The target was a bacterial DUF4288 domain-containing protein.

Target sequence: MTFYVAVIVYEFSSNAPQYQPLYREDFVLIKAFSEEDAQMKALQKAKLEETFYNNEKGEKINIILKKVVDVQPILSENFENGTDIYTRHFYNYQAYNSFELLSSEEI

Starting binder sequence: MRITQVLSQVIGDVLAELLFFESEEGGVLFILDIELRKGDDPDNFEYVASKYIATLDEEEAKRKSRRLAERFQEVVAQ

A model of the two together, with the target as the first chain:
Amino acid sequence: MTFYVAVIVYEFSSNAPQYQPLYREDFVLIKAFSEEDAQMKALQKAKLEETFYNNEKGEKINIILKKVVDVQPILSENFENGTDIYTRHFYNYQAYNSFELLSSEEI
Amino acid sequence: MRITQVLSQVIGDVLAELLFFESEEGGVLFILDIELRKGDDPDNFEYVASKYIATLDEEEAKRKSRRLAERFQEVVAQ
């Protein structure tokens, strides 16, 4: 098995009329037999993390998988499986998607 | 794992920050952060996206980071 970086985006949404959707991007270490196996494991992890909670205003917030954006092999050794590497939160999914489409074509 | 170095470059309205991650045992990762200038404040940038760059070569990571930032600047200037 080797290590992969999986990039997973979740959407925080609500039926509350004034709630602005929020997005969370996680970079996650996945130990897998292949890129296909890493993609499957990333999806399984993401689905298990879907949840909901009530915020300070009593609004129900759903956290739902938006996309497994990327899965790439890690070329270095000495990592731990399932460790979150890096996490960012953002509001502008259109700008995010614009860059992700561009970056997938260049790399 | 921790960030050991950050290389920042501004290209037009795009701030590109190349993050160097290192494990305790010397494993290395490169992640590029892309931000976009917001409003009239020249120092105010808003996060757009990050990209894992699959290489062990710092110079390749820098080249790819600059190329992506340049391309994104072209896109946002349209």

All structures and binding effects described here are model predictions, and experiments might show something different.

## Step 1: E25Q

When E25Q was put into a binder loop, predicted affinity rose over that of the starting design. The glutamate had rested against target N78. Glutamine kept that contact and added hydrogen bonds to target E80 and, through its backbone, to N78. Removing a negative charge near E80 plausibly helped. The variant became the reference, the best design so far and the basis for the next substitution.

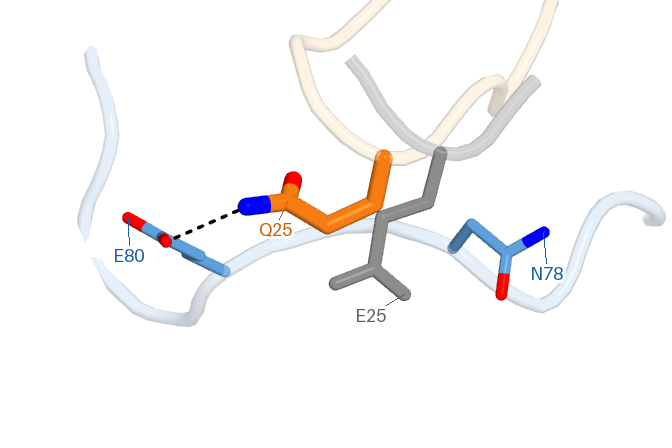
E25Q with target N78 and E80, showing the old side chain in gray, the new one in orange and target residues in blue. Throughout, dashed lines are the polar contacts of just the one model drawn; a bond that most other predictions lack is treated as absent in the text.

## Step 2: A49F

The prediction for A49F, in binder strand 4, was that it would fall far behind the reference if tested. Alanine had fitted against target Y96 and F99, whereas the variant could not be placed reliably on the target. There was probably no room for another ring beside these two aromatics. The substitution was dropped.

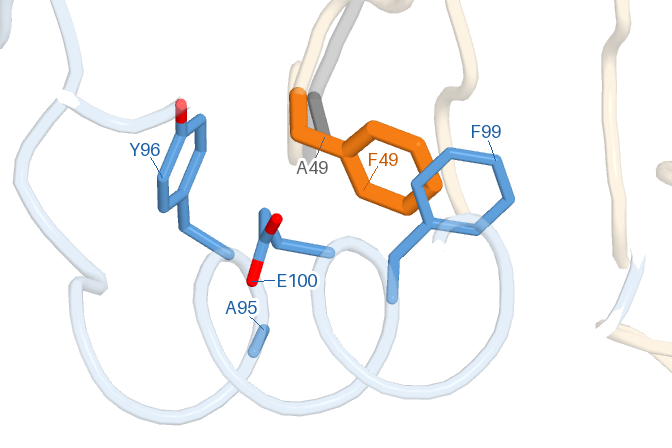
A49F laid onto the earlier design's pose, with target A95, Y96, F99 and E100.

## Step 3: S50I

S50I, one position further along strand 4, likely made the binder far looser than the reference. Serine had lain against target F27, and with isoleucine the modelled binding mode became uncertain. A hydrophobic group can suit an aromatic neighbor, but this branched one may have been too bulky. Serine was retained.

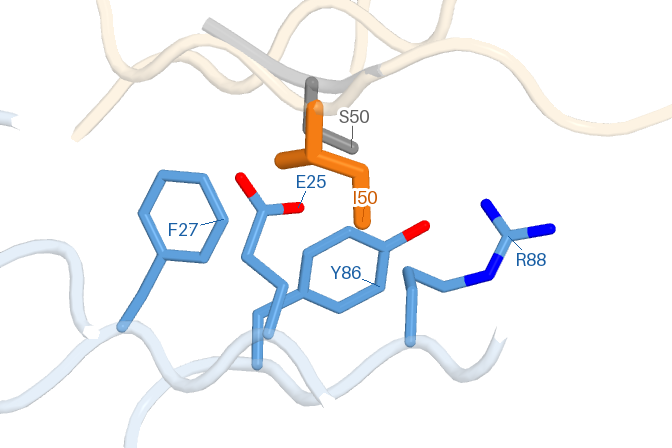
S50I overlaid on the earlier pose, with target E25, F27, Y86 and R88.

## Step 4: S50Q

Against the reference, S50Q was predicted to leave a much poorer binder. No dependable complex emerged, although glutamine is polar like serine. Polarity alone therefore seemed insufficient beside target F27, which pointed to a limit on size. The reference stood.

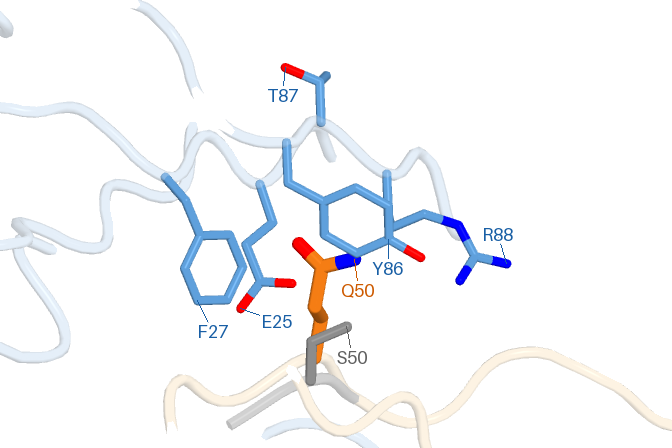
S50Q overlaid on the earlier pose, with target E25, F27, Y86, T87 and R88.

## Step 5: S50L

Once S50L was made, the computed interaction was severely undermined. Leucine branches further from the backbone than isoleucine, yet it too left the binder's placement in doubt. The simplest inference was that the space beside target F27 required a small residue, and binder S50 stayed.

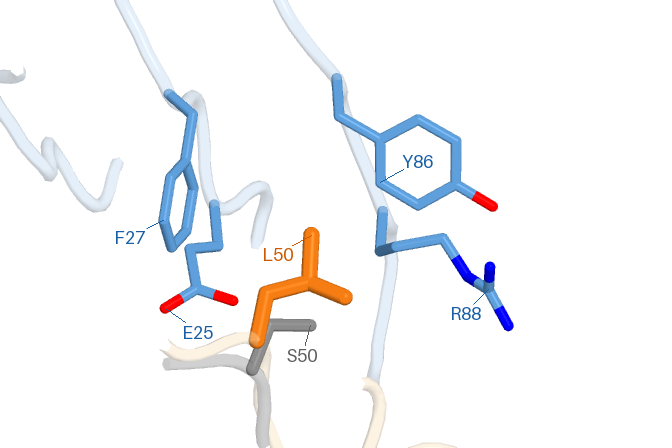
S50L with target E25, F27, Y86 and R88.

## Step 6: Y52V/A54S

Y52V/A54S was flagged as a possible affinity loss against the reference. Binder Y52, in strand 4, had contacted target V5, F27 and Q72 and hydrogen-bonded to the backbone of P73. Binder loop residue A54 had only grazed target P73 and L75.

The variant gave no trustworthy arrangement. Valine lacks the reach and hydroxyl of tyrosine, making it the likelier cause, but the substitutions were not tried separately. Neither was kept.

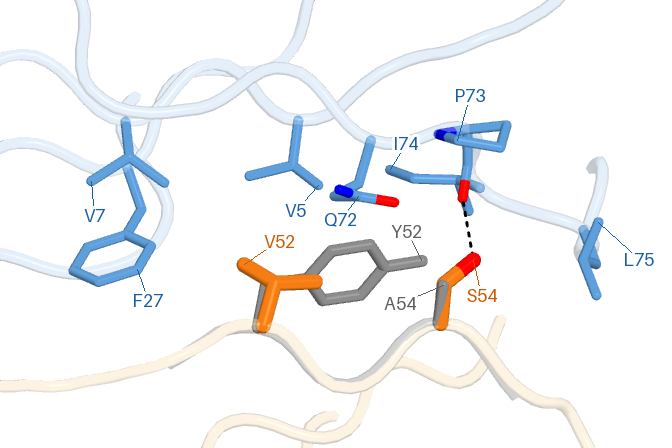
Y52V/A54S with target V5, V7, F27, Q72, P73, I74 and L75.

## Step 7: A49G

When A49G was introduced into strand 4, predicted affinity rose. Glycine gave up most of alanine's contact with target Y96 and F99. However, binder V48 and K51 now lay against F99, while binder L68 lost touch with it.

Removing the methyl group may have let the strand settle against the target helix, consistent with the poor result for phenylalanine here. A49G joined E25Q in the reference.

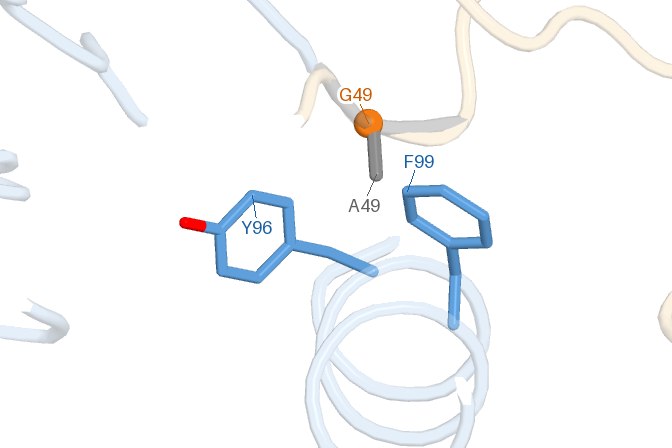
A49G with target Y96 and F99.

## Step 8: R71H

R71H, in the binder helix, was expected to come out behind the reference if tested. Arginine had contacted target L102 and E106, forming a salt bridge with the latter. Histidine still touched both but offered a hydrogen bond in place of the bridge. Binder R67 also lost its salt bridge to E106, and binder V75 replaced F72 against L102.

Because histidine is mostly uncharged, weaker attraction to E106 was a plausible cause. Arginine was retained.

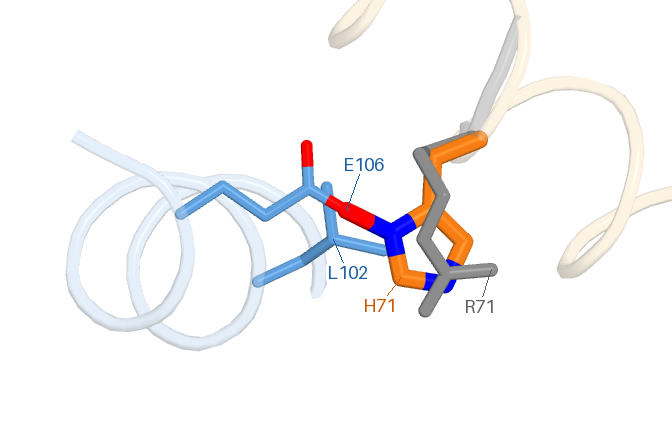
R71H with target L102 and E106.

## Step 9: R71K

R71K likely made the binder neither tighter nor looser than the reference. Lysine preserved the packing against target L102 and E106, although the modelled salt bridge disappeared. A long, positive side chain near E106 may thus have mattered more than that particular bridge. The reference kept R71.

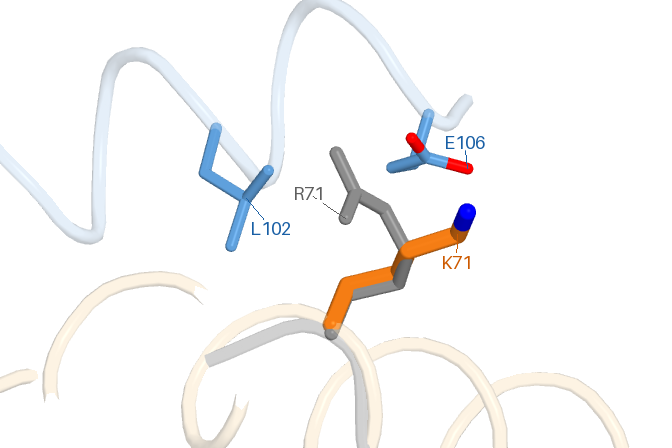
R71K with target L102 and E106.

## Step 10: F72H

Relative to the reference, F72H was predicted to give a far poorer binder. From the binder helix, phenylalanine had met target F99 and L102, and with histidine no reliable bound structure was found. The smaller, more polar ring probably suited this hydrophobic patch badly, and it was not adopted.

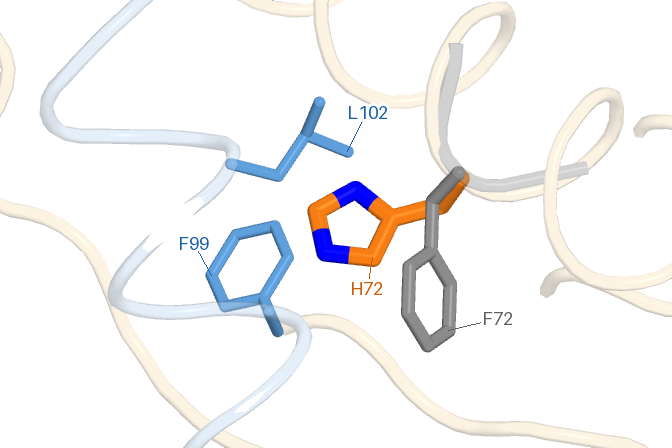
F72H superimposed on the earlier pose, with target F99 and L102.

## Step 11: R71E

With R71E in place, the predicted interaction was greatly weakened. The variant had no well-defined position on the target. Glutamate would put a negative charge where arginine had paired with target E106, so repulsion was a reasonable inference. This fitted the series, in which positive residues fared best, histidine worse and glutamate worst. The reference was unchanged.

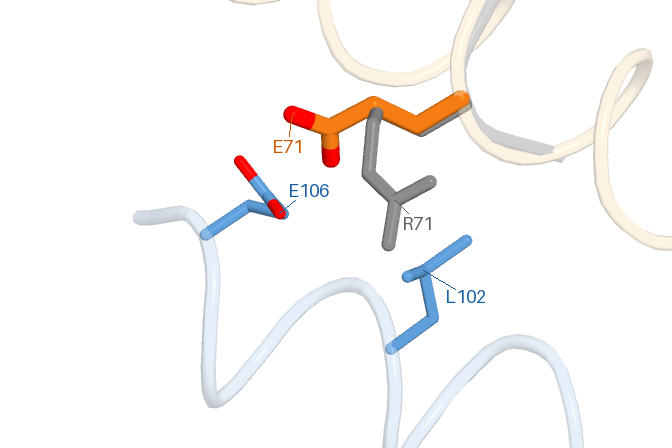
R71E superimposed on the earlier pose, with target L102 and E106.

## Step 12: V28F/Y47F

V28F/Y47F was flagged as a predicted affinity gain. In binder strand 3, F28 kept valine's backbone hydrogen bond to target S76 and added packing against it. In strand 4, F47 stayed against target R88 and F90 but lost tyrosine's hydrogen bond to target E25. That glutamate bonded to binder S50 instead, and binder L29 gained contact with target I74.

Either the added packing or the exchange of hydrogen-bond partners could have helped, so neither substitution could be credited alone. Both were carried forward.

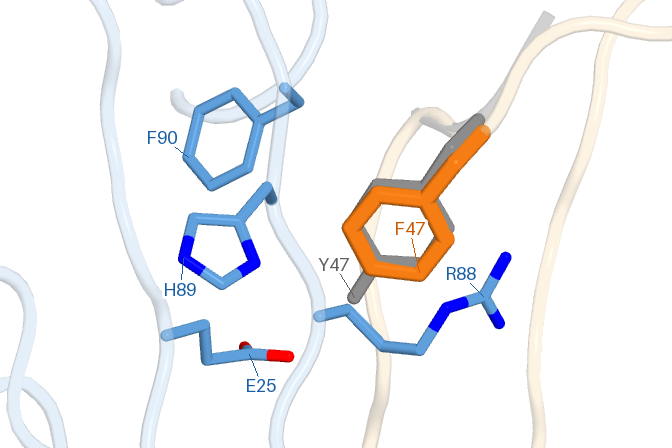
Y47F with target E25, R88, H89 and F90.

## Step 13: K51M

When K51M was placed in strand 4, computed affinity fell sharply. Lysine had formed a salt bridge with target D70 while lying against F99, S103 and I107. Methionine has a similar length but no charge, and the resulting complex was too uncertain to interpret. The charged tip therefore appeared important, and lysine stayed.

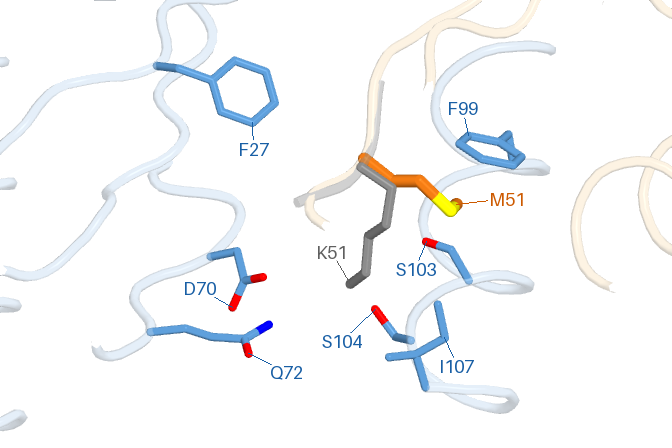
K51M laid onto the earlier pose, with target F27, D70, Q72, F99, S103, S104 and I107.

## Step 14: F28A/F47N

If tested, F28A/F47N would be expected to come out about level with the reference. Binder A28 retained only the backbone hydrogen bond to target S76. Binder N47 still contacted target R88 and F90, and added hydrogen bonds to R88 and the H89 backbone. Among other shifts, binder S50 gained a backbone hydrogen bond to target E25, while binder Y52 lost its bond to target P73.

Neither phenylalanine seemed indispensable, although new polar contacts may have offset losses elsewhere. The reference kept F28 and F47.

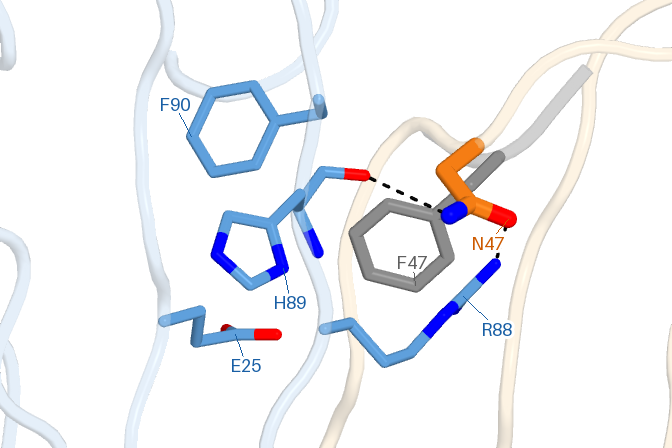
F47N with target E25, R88, H89 and F90.

## Step 15: V48L

V48L, in strand 4, likely made the binder tighter than the reference. Valine had by then contacted only target A95, whereas the longer leucine also reached F99. Binder K51 traded its packing against target F99 and I107 for a salt bridge to E100 and a hydrogen bond to S104. Binder R67 gained a hydrogen bond to the target E106 backbone, and binder L68 lost contact with I107.

Leucine's hydrophobic reach and the new polar bonds may both have contributed. V48L entered the reference.

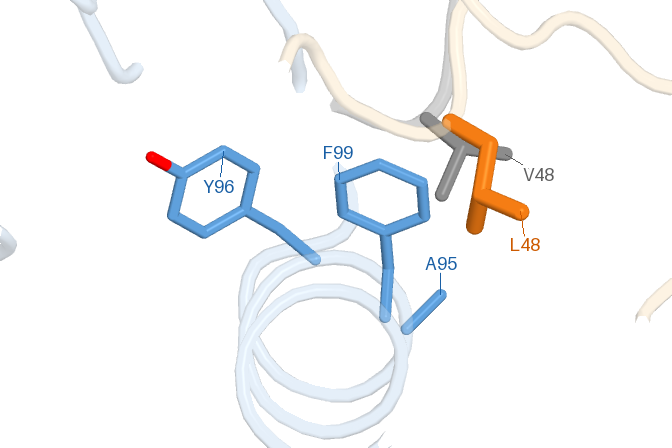
V48L with target A95, Y96 and F99.

## Step 16: K51H

Against this reference, K51H was predicted to leave a much weaker binder. No credible binding mode was obtained. Shorter and largely neutral, histidine probably could not replace lysine's bonds to target E100 and S104, in line with the methionine result. The substitution was discarded.

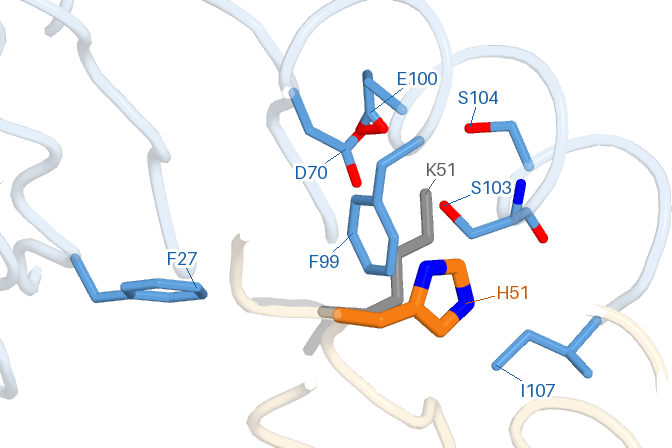
K51H overlaid on the earlier pose, with target F27, D70, F99, E100, S103, S104 and I107.

## Step 17: G26A/S50P

Once G26A/S50P was made, the modelled interaction was badly undermined. Binder G26, in strand 3, had only brushed target S76, E77 and N78, while binder S50 had bonded to target E25 and touched F27. The variant's contacts could not be established.

Proline removes the hydroxyl and tends to disrupt strands, making it the main suspect, but an effect of G26A could not be excluded. Neither was kept.

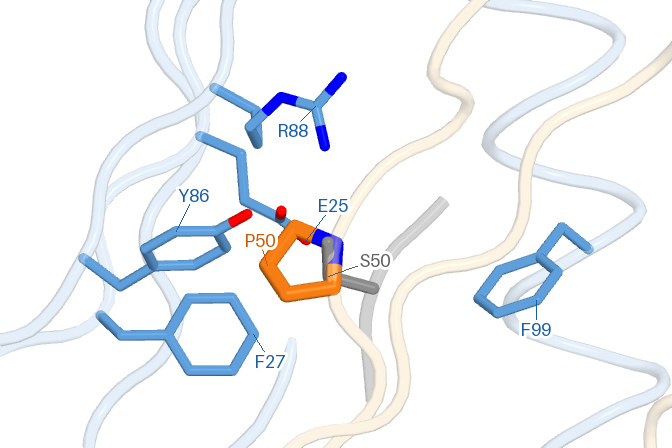
S50P overlaid on the earlier pose, with target E25, F27, Y86, R88 and F99.

## Final design and target preferences

The best design overall carried E25Q/V28F/Y47F/V48L/A49G. Its interface was modelled with confidence, and it was predicted to bind far better than the starting design.

Final binder sequence: MRITQVLSQVIGDVLAELLFFESEQGGFLFILDIELRKGDDPDNFEFLGSKYIATLDEEEAKRKSRRLAERFQEVVAQ

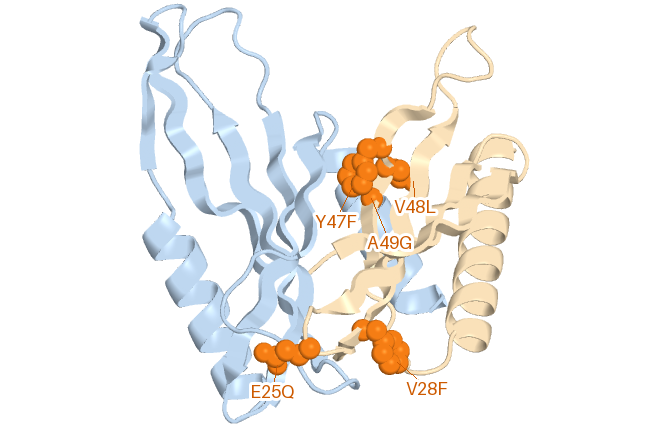
The whole final complex, with the target in pale blue, the binder in pale orange and side chains that differ from the start as orange spheres.

The predictions favored hydrophobic binder residues against the target helix around F99 and L102, supplied by I34, L48, L68 and F72. Binder L19, F21, L29 and I31 covered a second patch around target I85 and Y86, and binder D33 and E35 paired with target R88, although these six were never varied.

Near the target's acidic residues, the predictions favored lysine at binder position 51, arginine or lysine at 71, and neutral glutamine over glutamate at 25. Strand 4 fared best with glycine at 49, serine at 50 and, on the evidence of a paired substitution, tyrosine at 52. Positions 28 and 47 appeared more tolerant. The changes to avoid were added bulk at 49 or 50, loss of positive charge at 51 or 71, and a polar ring at 72.